User: How does a small helical binder hold a surface that mixes greasy side chains with exposed backbone and scattered charges? The target is a DUF397 domain-containing protein from Nocardia uniformis, and the binder has 64 residues.

Target: MNTSTTAPRSGWFKASFSSQSSNCVEVRFGEASVLIRDSKYHGDPFRQPVVSIPTAIWESFLKIVTGTPVDATVIQRLPVIDRDEGTGRTAIRDLHGVCLVYTADEWMAFTAGIYAGEFTPAAA

Starting binder: QTPLEIRLSIFLAYERFYIRWKKEFERIGDTASAAETEKFLRELRKLIKKSKREVREDRRRRRQ

Structure prediction before any mutation:
Amino acid sequence: MNTSTTAPRSGWFKASFSSQSSNCVEVRFGEASVLIRDSKYHGDPFRQPVVSIPTAIWESFLKIVTGTPVDATVIQRLPVIDRDEGTGRTAIRDLHGVCLVYTADEWMAFTAGIYAGEFTPAAA
Amino acid sequence: QTPLEIRLSIFLAYERFYIRWKKEFERIGDTASAAETEKFLRELRKLIKKSKREVREDRRRRRQ
């Protein structure tokens, strides 16, 4: 039976542009925060690094990923995005020092998902 | 690092980030996006200037 009905997101999800095998940006919508983690993590699940972004400014984070300016007073509350030009990897670092590092392919899939509207919370 | 120093480092990181985006928009010929990015960079630079002064004043107070 093919389920044409999309189940509610109950946990971590990734862009449809990521391969199924796949190291990727994973996102979870919480009540007060949107959480980001790296599927490549192999350690203790209770110690897995997670970047947390307040739900109210999640859309602003999506804008900065695609190069869209946001209100300058908001950026101090958002994770910093740094690209290492030598390796092509992208790091995101939050205000608590949590750092997630992604390959160019992983980041491209995440960005494509943003352009496709896949990371926008259900309409409020 | 103090909270004020952390905030300044965030602003400086975002200045570098958006300088790179402005160059990319220029490279692909998206002059409208490049202009919007330059406008944002001017505002961000005002915040950086203010933040640098606040860090200097805070450091002076901590040395007394």

Reply: It must cover the nonpolar patches without stranding polar groups away from water. Here the binder's first helix lies across the target's Ile64, Ile75 and Val80, while its second meets the stretch from Pro69 to Ala72. All structures and binding outcomes here are computed, not measured. Each round is compared with the parent sequence, the best design so far.

User: The first round is Y14E with L44F. Binder Tyr14 touches target Ile64, Ile75, Pro79 and Val80 and hydrogen-bonds to the Pro79 backbone, while binder Leu44 grazes target Ile75. Do these mutations make a weaker binder?

Reply: Yes, much weaker by prediction, with no reliable pose. Putting a charge in a greasy pocket is probably costly, though L44F may contribute.

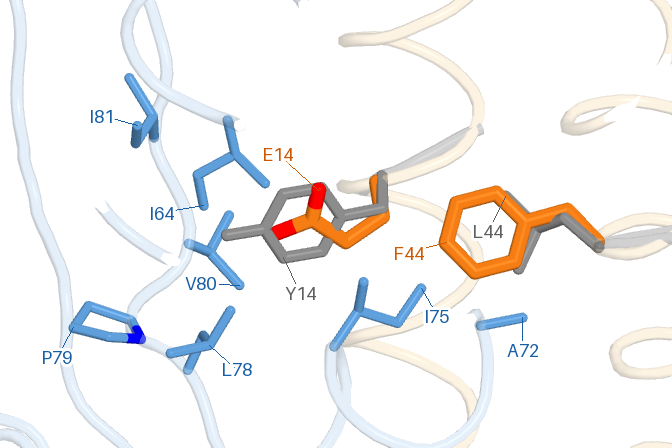
Y14E and L44F overlaid on the parent pose near target Ile64, Ile75 and Val80, with old side chains gray, new ones orange and target residues blue. Here and below, any dashes link polar atoms that lie close in one sampled model; the description keeps to bonds found in a majority of the models.

User: Next come F11Y, I28R, F40V and R53K. Binder Phe11 touches target Ile75 and Gln76, and binder Phe40 covers target Pro69, Val70, Ala72 and Ile75. The other two make no lasting contact. Is binding better, or not?

Reply: Not. It is predicted to be far worse, and the placement is uncertain. A small valine may leave Phe40's patch uncovered in this setting, but four mutations share the blame.

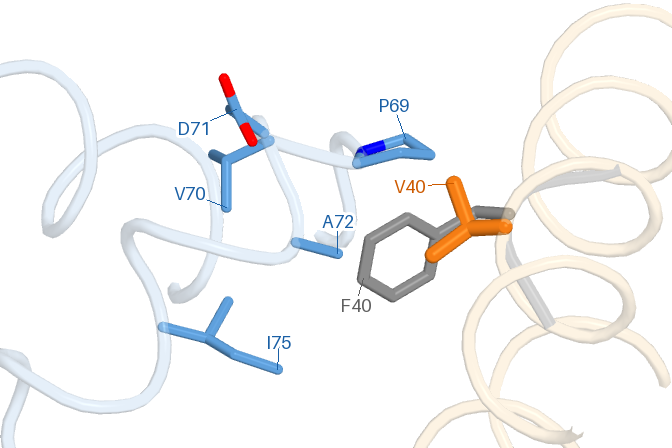
F40V overlaid on the parent pose beside target Pro69, Val70, Ala72 and Ile75.

User: Binder Arg20 brushes target Arg83 and Glu85, and binder Trp21 rests against target Thr66 and Gly67. Can you tell me whether R20D with W21L improves or worsens binding?

Reply: It worsens predicted binding greatly, leaving no dependable complex. Glycine exposes backbone that a flat ring can cover, so losing the tryptophan is a plausible cause.

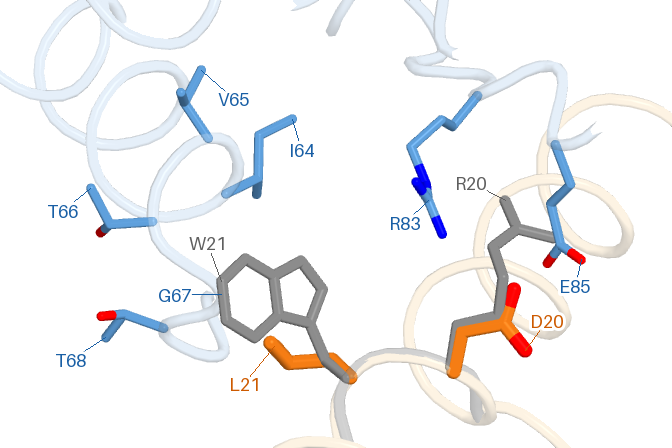
W21L and R20D overlaid on the parent pose near target Thr66, Gly67, Arg83 and Glu85.

User: Now F11Y, Y14F, F25Y and F40R. Binder Phe11, Tyr14 and Phe40 all meet target Ile75, and binder Phe25 skims target Thr66 and Gly67. Does this variant weaken or strengthen the association?

Reply: It weakens it sharply in the prediction, and no clear pose emerges. Arginine at 40 seems ill suited to a nonpolar patch, although no mutation is isolated.

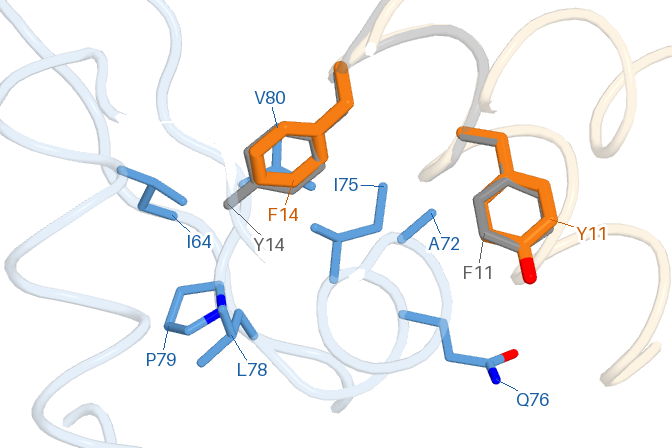
Y14F and F11Y overlaid on the parent pose by target Ile64, Ile75, Gln76 and Pro79.

User: Binder Thr2 has no regular contact, and binder Tyr14 still hydrogen-bonds to target Pro79. Could you check whether T2I with Y14F gives the target a stronger partner than the parent sequence?

Reply: Yes, a stronger predicted partner, and it becomes the parent sequence. Phe14 keeps the ring's contacts without the hydrogen bond, suggesting that the hydroxyl is dispensable. Ile2 reaches target Leu95, which binder Ile10 releases, and binder Arg16 gains a salt bridge to target Asp82. Either mutation could be responsible.

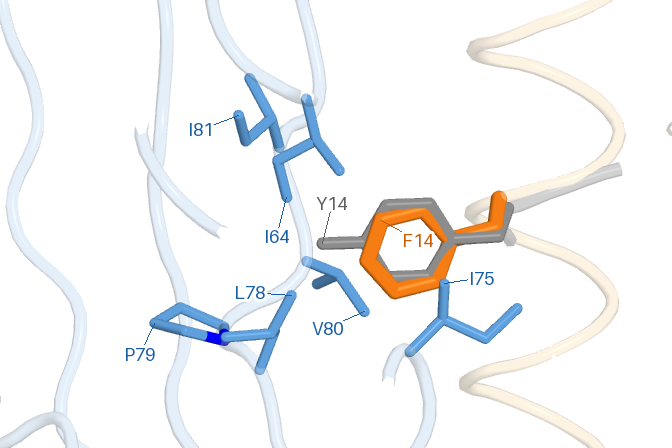
Y14F among target Ile64, Ile75, Pro79 and Val80.

User: Binder Trp21 still meets target Thr66 and Gly67, and binder Phe40 touches target Pro69, Ala72 and Ile75. Briefly: W21D with F40Q, and binding?

Reply: They impair it severely in the model, which finds no trustworthy pose. Swapping two rings for polar groups probably removes too much nonpolar cover.

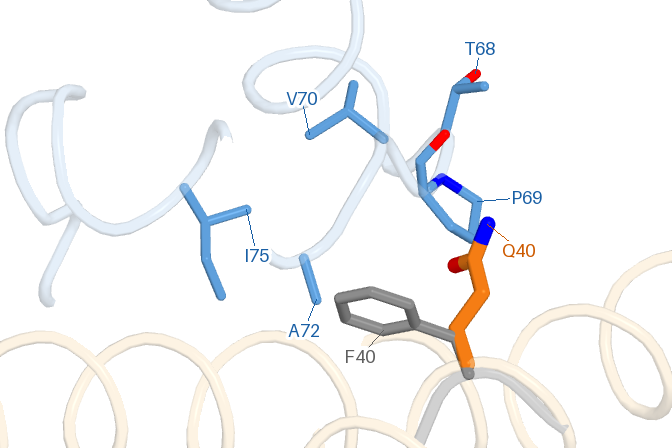
F40Q overlaid on the parent pose near target Pro69, Ala72 and Ile75.

User: Binder Phe25 just reaches target Gly67, and binder Glu36 lies against target Pro69. Do F25Y and E36Y make a weaker binder?

Reply: Yes, far weaker as predicted, with no settled placement. Tyrosine at 36 might crowd the neighboring binder Phe40, or the added hydroxyl at 25 might fit poorly. The contacts don't decide it.

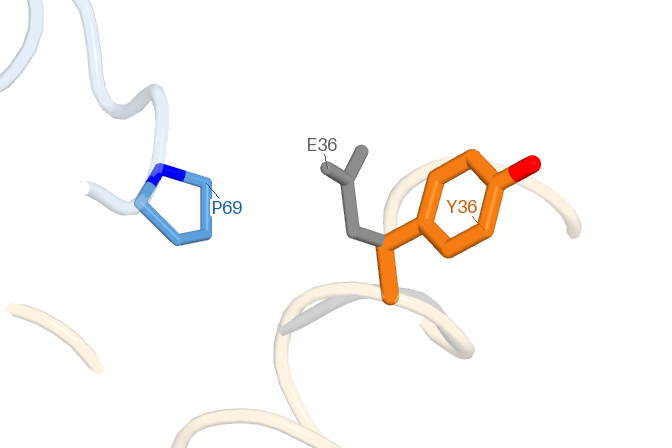
E36Y overlaid on the parent pose beside target Pro69.

User: Consider F11Q with E36F, where binder Phe11 touches target Ile75 and Gln76, and binder Glu36 touches target Pro69. Is binding better, or not?

Reply: Not. The computed outcome is much worse, without a credible pose. Glutamine gives up nonpolar surface at 11, and a ring at 36 may again lack room.

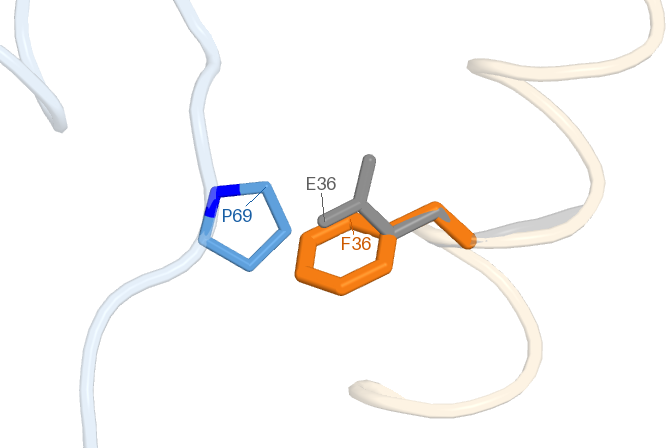
E36F overlaid on the parent pose beside target Pro69.

User: Binder Ile6 has no consistent target contact, and binder Arg20 sits against the similarly charged target Arg83. Do I6T and R20L improve or worsen binding?

Reply: They improve predicted binding, giving a new parent sequence. Leu20 contacts target Arg83 and Glu85, Thr6 stays clear, and binder Arg7 picks up target Gln76. Relief of charge repulsion in this pose is a reasonable explanation, though I6T comes along too.

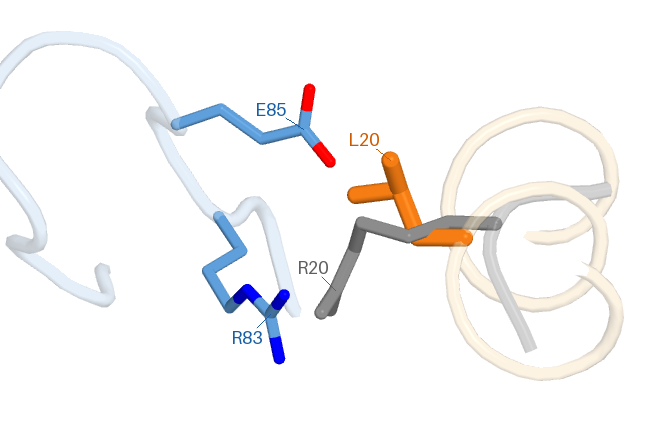
R20L beside target Arg83 and Glu85.

User: Binder Ala13 touches target Val80, and binder Phe40 still covers target Pro69, Ala72 and Ile75. Does the A13G, F40V variant weaken or strengthen the association?

Reply: The prediction weakens it drastically and offers no firm pose. Both mutations remove contact surface, and glycine also tends to destabilize a helix.

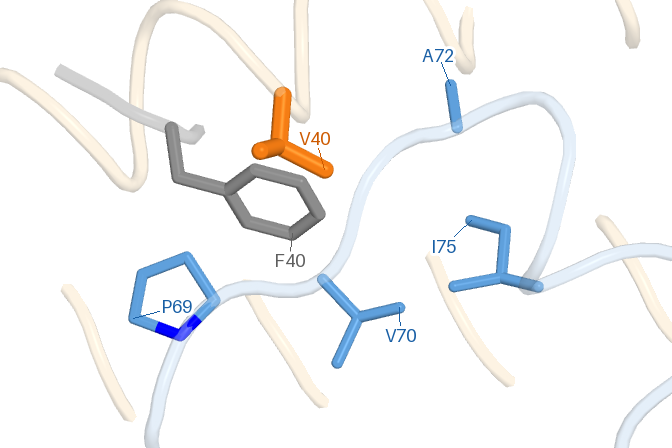
F40V near target Pro69, Ala72 and Ile75.

User: Binder Pro3 makes no persistent contact, and binder Ile10 leans on target Val80. Would P3I with I10V give the target a stronger partner?

Reply: No, a much weaker predicted one, with its position unresolved. Valine may reach less well here, or losing proline may alter the start of the helix. The contacts hardly explain so large a drop.

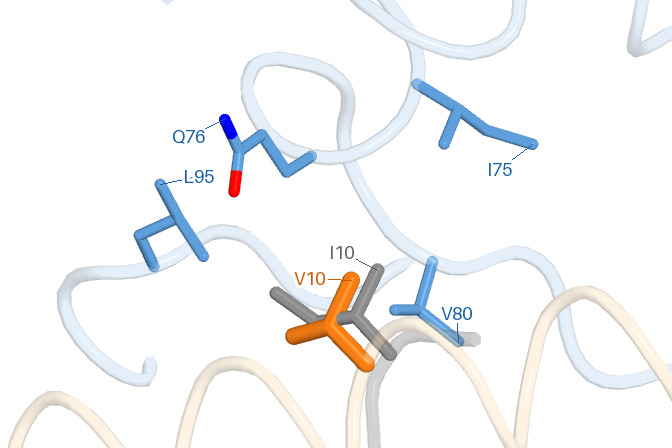
I10V near target Val80 and Leu95.

User: Binder Phe17 contacts target Ile64 and Ile81, and binder Leu20 contacts target Arg83 and Glu85. Briefly: F17N with L20R, and binding?

Reply: They improve it in the model, so this becomes the parent sequence. The pose shifts, Asn17 hydrogen-bonds to the target's Ile81 backbone, and Arg20 has no stable contact. Binder Thr6 and Arg7 reach target Leu95, and binder Ser9 hydrogen-bonds to target Arg93. Meanwhile binder Arg7 leaves target Gln76, and binder Tyr18 leaves target Ile64 and Gly67. The shift may explain both the gain and why arginine is now tolerated at 20.

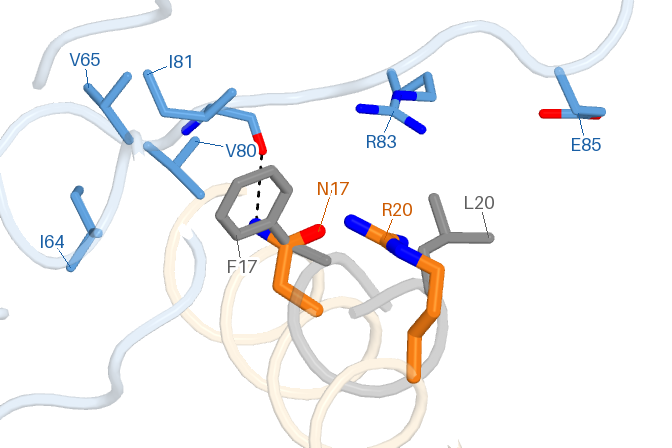
F17N and L20R near target Ile64, Ile81, Arg83 and Glu85.

User: Next are I10V, N17L, E36Y and F40V. Binder Ile10 now touches target Val80, Asp94 and Leu95, and binder Asn17 has its backbone bond. Binder Glu36 is free, and binder Phe40 meets target Pro69, Val70 and Asp71. Do they make a weaker binder?

Reply: No, a stronger one by prediction, and all four are carried forward. Tyr36 covers target Pro69 and Val70 and hydrogen-bonds to the Asp71 backbone, while Val40 meets target Asp71 and Ala72. Val10 keeps target Val80 and Leu95, and Leu17 only grazes target Ile81. Binder Phe14 adds target Leu78, though binder Thr37 and Leu47 lose target Pro69 and Ala72, respectively.

Three of these mutations appeared earlier in much poorer variants, so context seems to matter. Plausibly Val40 makes room for Tyr36, which takes over the old ring's job, and the shifted pose accommodates Val10.

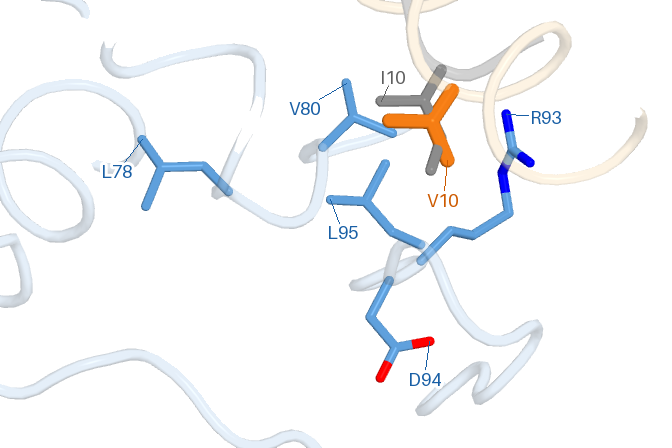
I10V near target Val80, Asp94 and Leu95.

User: Binder Ala13 touches target Val80, and binder Phe14 nestles among target Ile64, Ile75, Leu78, Pro79 and Val80. Is binding better after A13Q with F14M, or not?

Reply: Not. It is expected to be far worse, and no convincing pose remains. Flexible methionine may fill the pocket less well than a ring, and glutamine may be too bulky at 13.

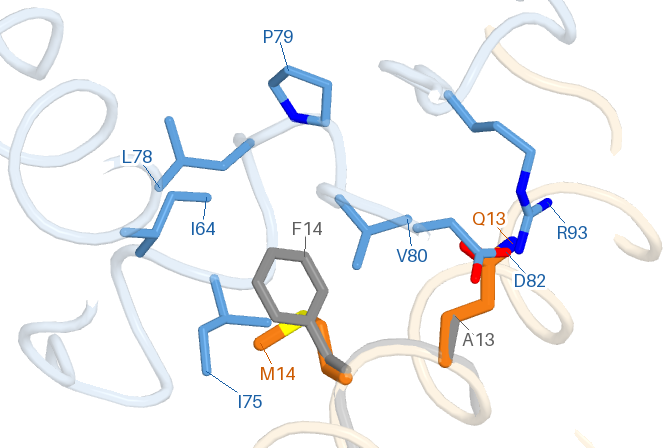
F14M and A13Q overlaid on the parent pose near target Ile64, Ile75, Leu78 and Val80.

User: Neither binder Glu24 nor Glu54 keeps a target contact. Do E24R and E54D improve or worsen binding?

Reply: Neither; the prediction looks about neutral, so the parent sequence stays. Arg24 hydrogen-bonds to the target's Gly67 backbone, and Asp54 remains free. An exposed hydrogen bond may gain little over bonding to water.

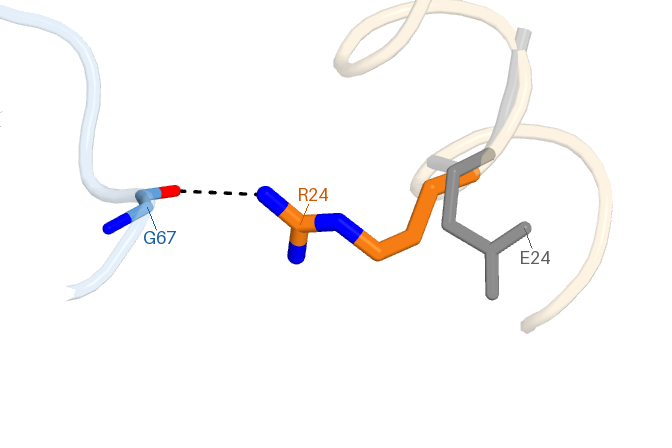
E24R beside target Gly67.

User: Now F11W, F14Y, Y36E and L47F. Binder Phe11 and Leu47 touch target Gln76, binder Phe14 fills its pocket, and binder Tyr36 holds the target's Pro69 to Asp71 stretch. Does this weaken or strengthen the association?

Reply: It weakens the modelled association greatly, with no reliable placement. Neither 36 nor 40 now offers a ring to target Pro69, and three larger side chains may crowd the interface. Their separate effects are unknown.

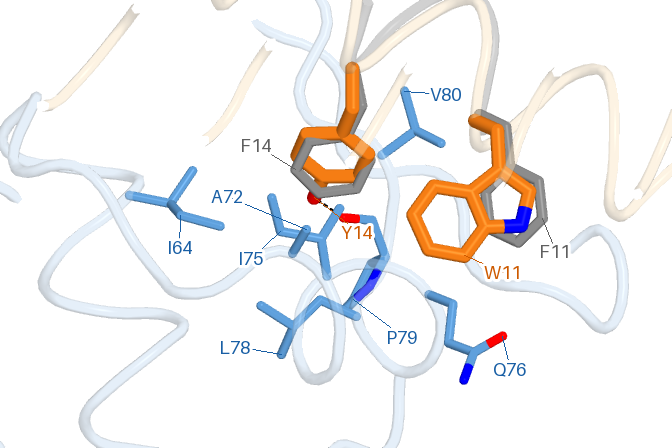
F14Y and F11W near target Ile64, Ile75, Gln76 and Pro79.

User: Which design is best overall, and what does this target want?

Reply: The best is the parent sequence made by I10V, N17L, E36Y and F40V. It is predicted to bind far better than the start, with a confident interface.

Final binder: QIPLETRLSVFLAFERLYIRWKKEFERIGDTASAAYTEKVLRELRKLIKKSKREVREDRRRRRQ

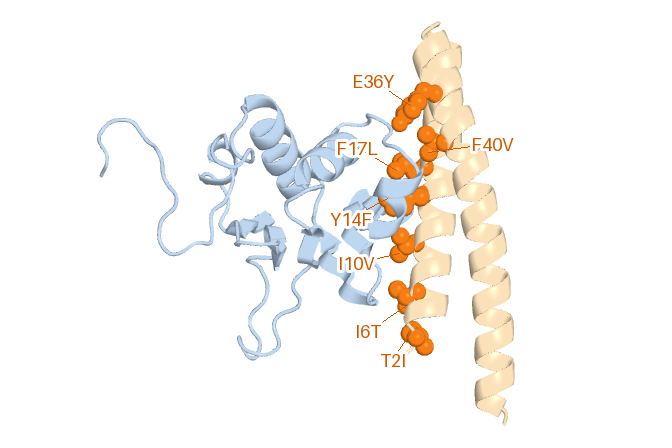
The whole final complex, with the target pale blue, the binder pale orange and side chains that differ from the start as orange spheres.

The predictions favor a ring at binder position 14, with phenylalanine filling the target's pocket of Ile64, Ile75, Leu78, Pro79 and Val80. Binder Tyr18, Trp21 and Phe25 gather around target Pro69, and binder Phe11 and Leu47 meet target Gln76. Compact binder Val10 and Ala13 suit target Val80, while binder Thr6, Arg7 and Ser9 extend the interface to target Leu95 and Arg93. On the second helix, the models favor one ring between positions 36 and 40, best seen as Tyr36 beside a small Val40.

They disfavor variants that put charge at 14 or 40, replace Phe11 or Trp21, change Ala13, or leave 36 and 40 with two rings or none. Since every round combines mutations, these are preferences for combinations, and a side chain's value can change with its neighbors and the pose.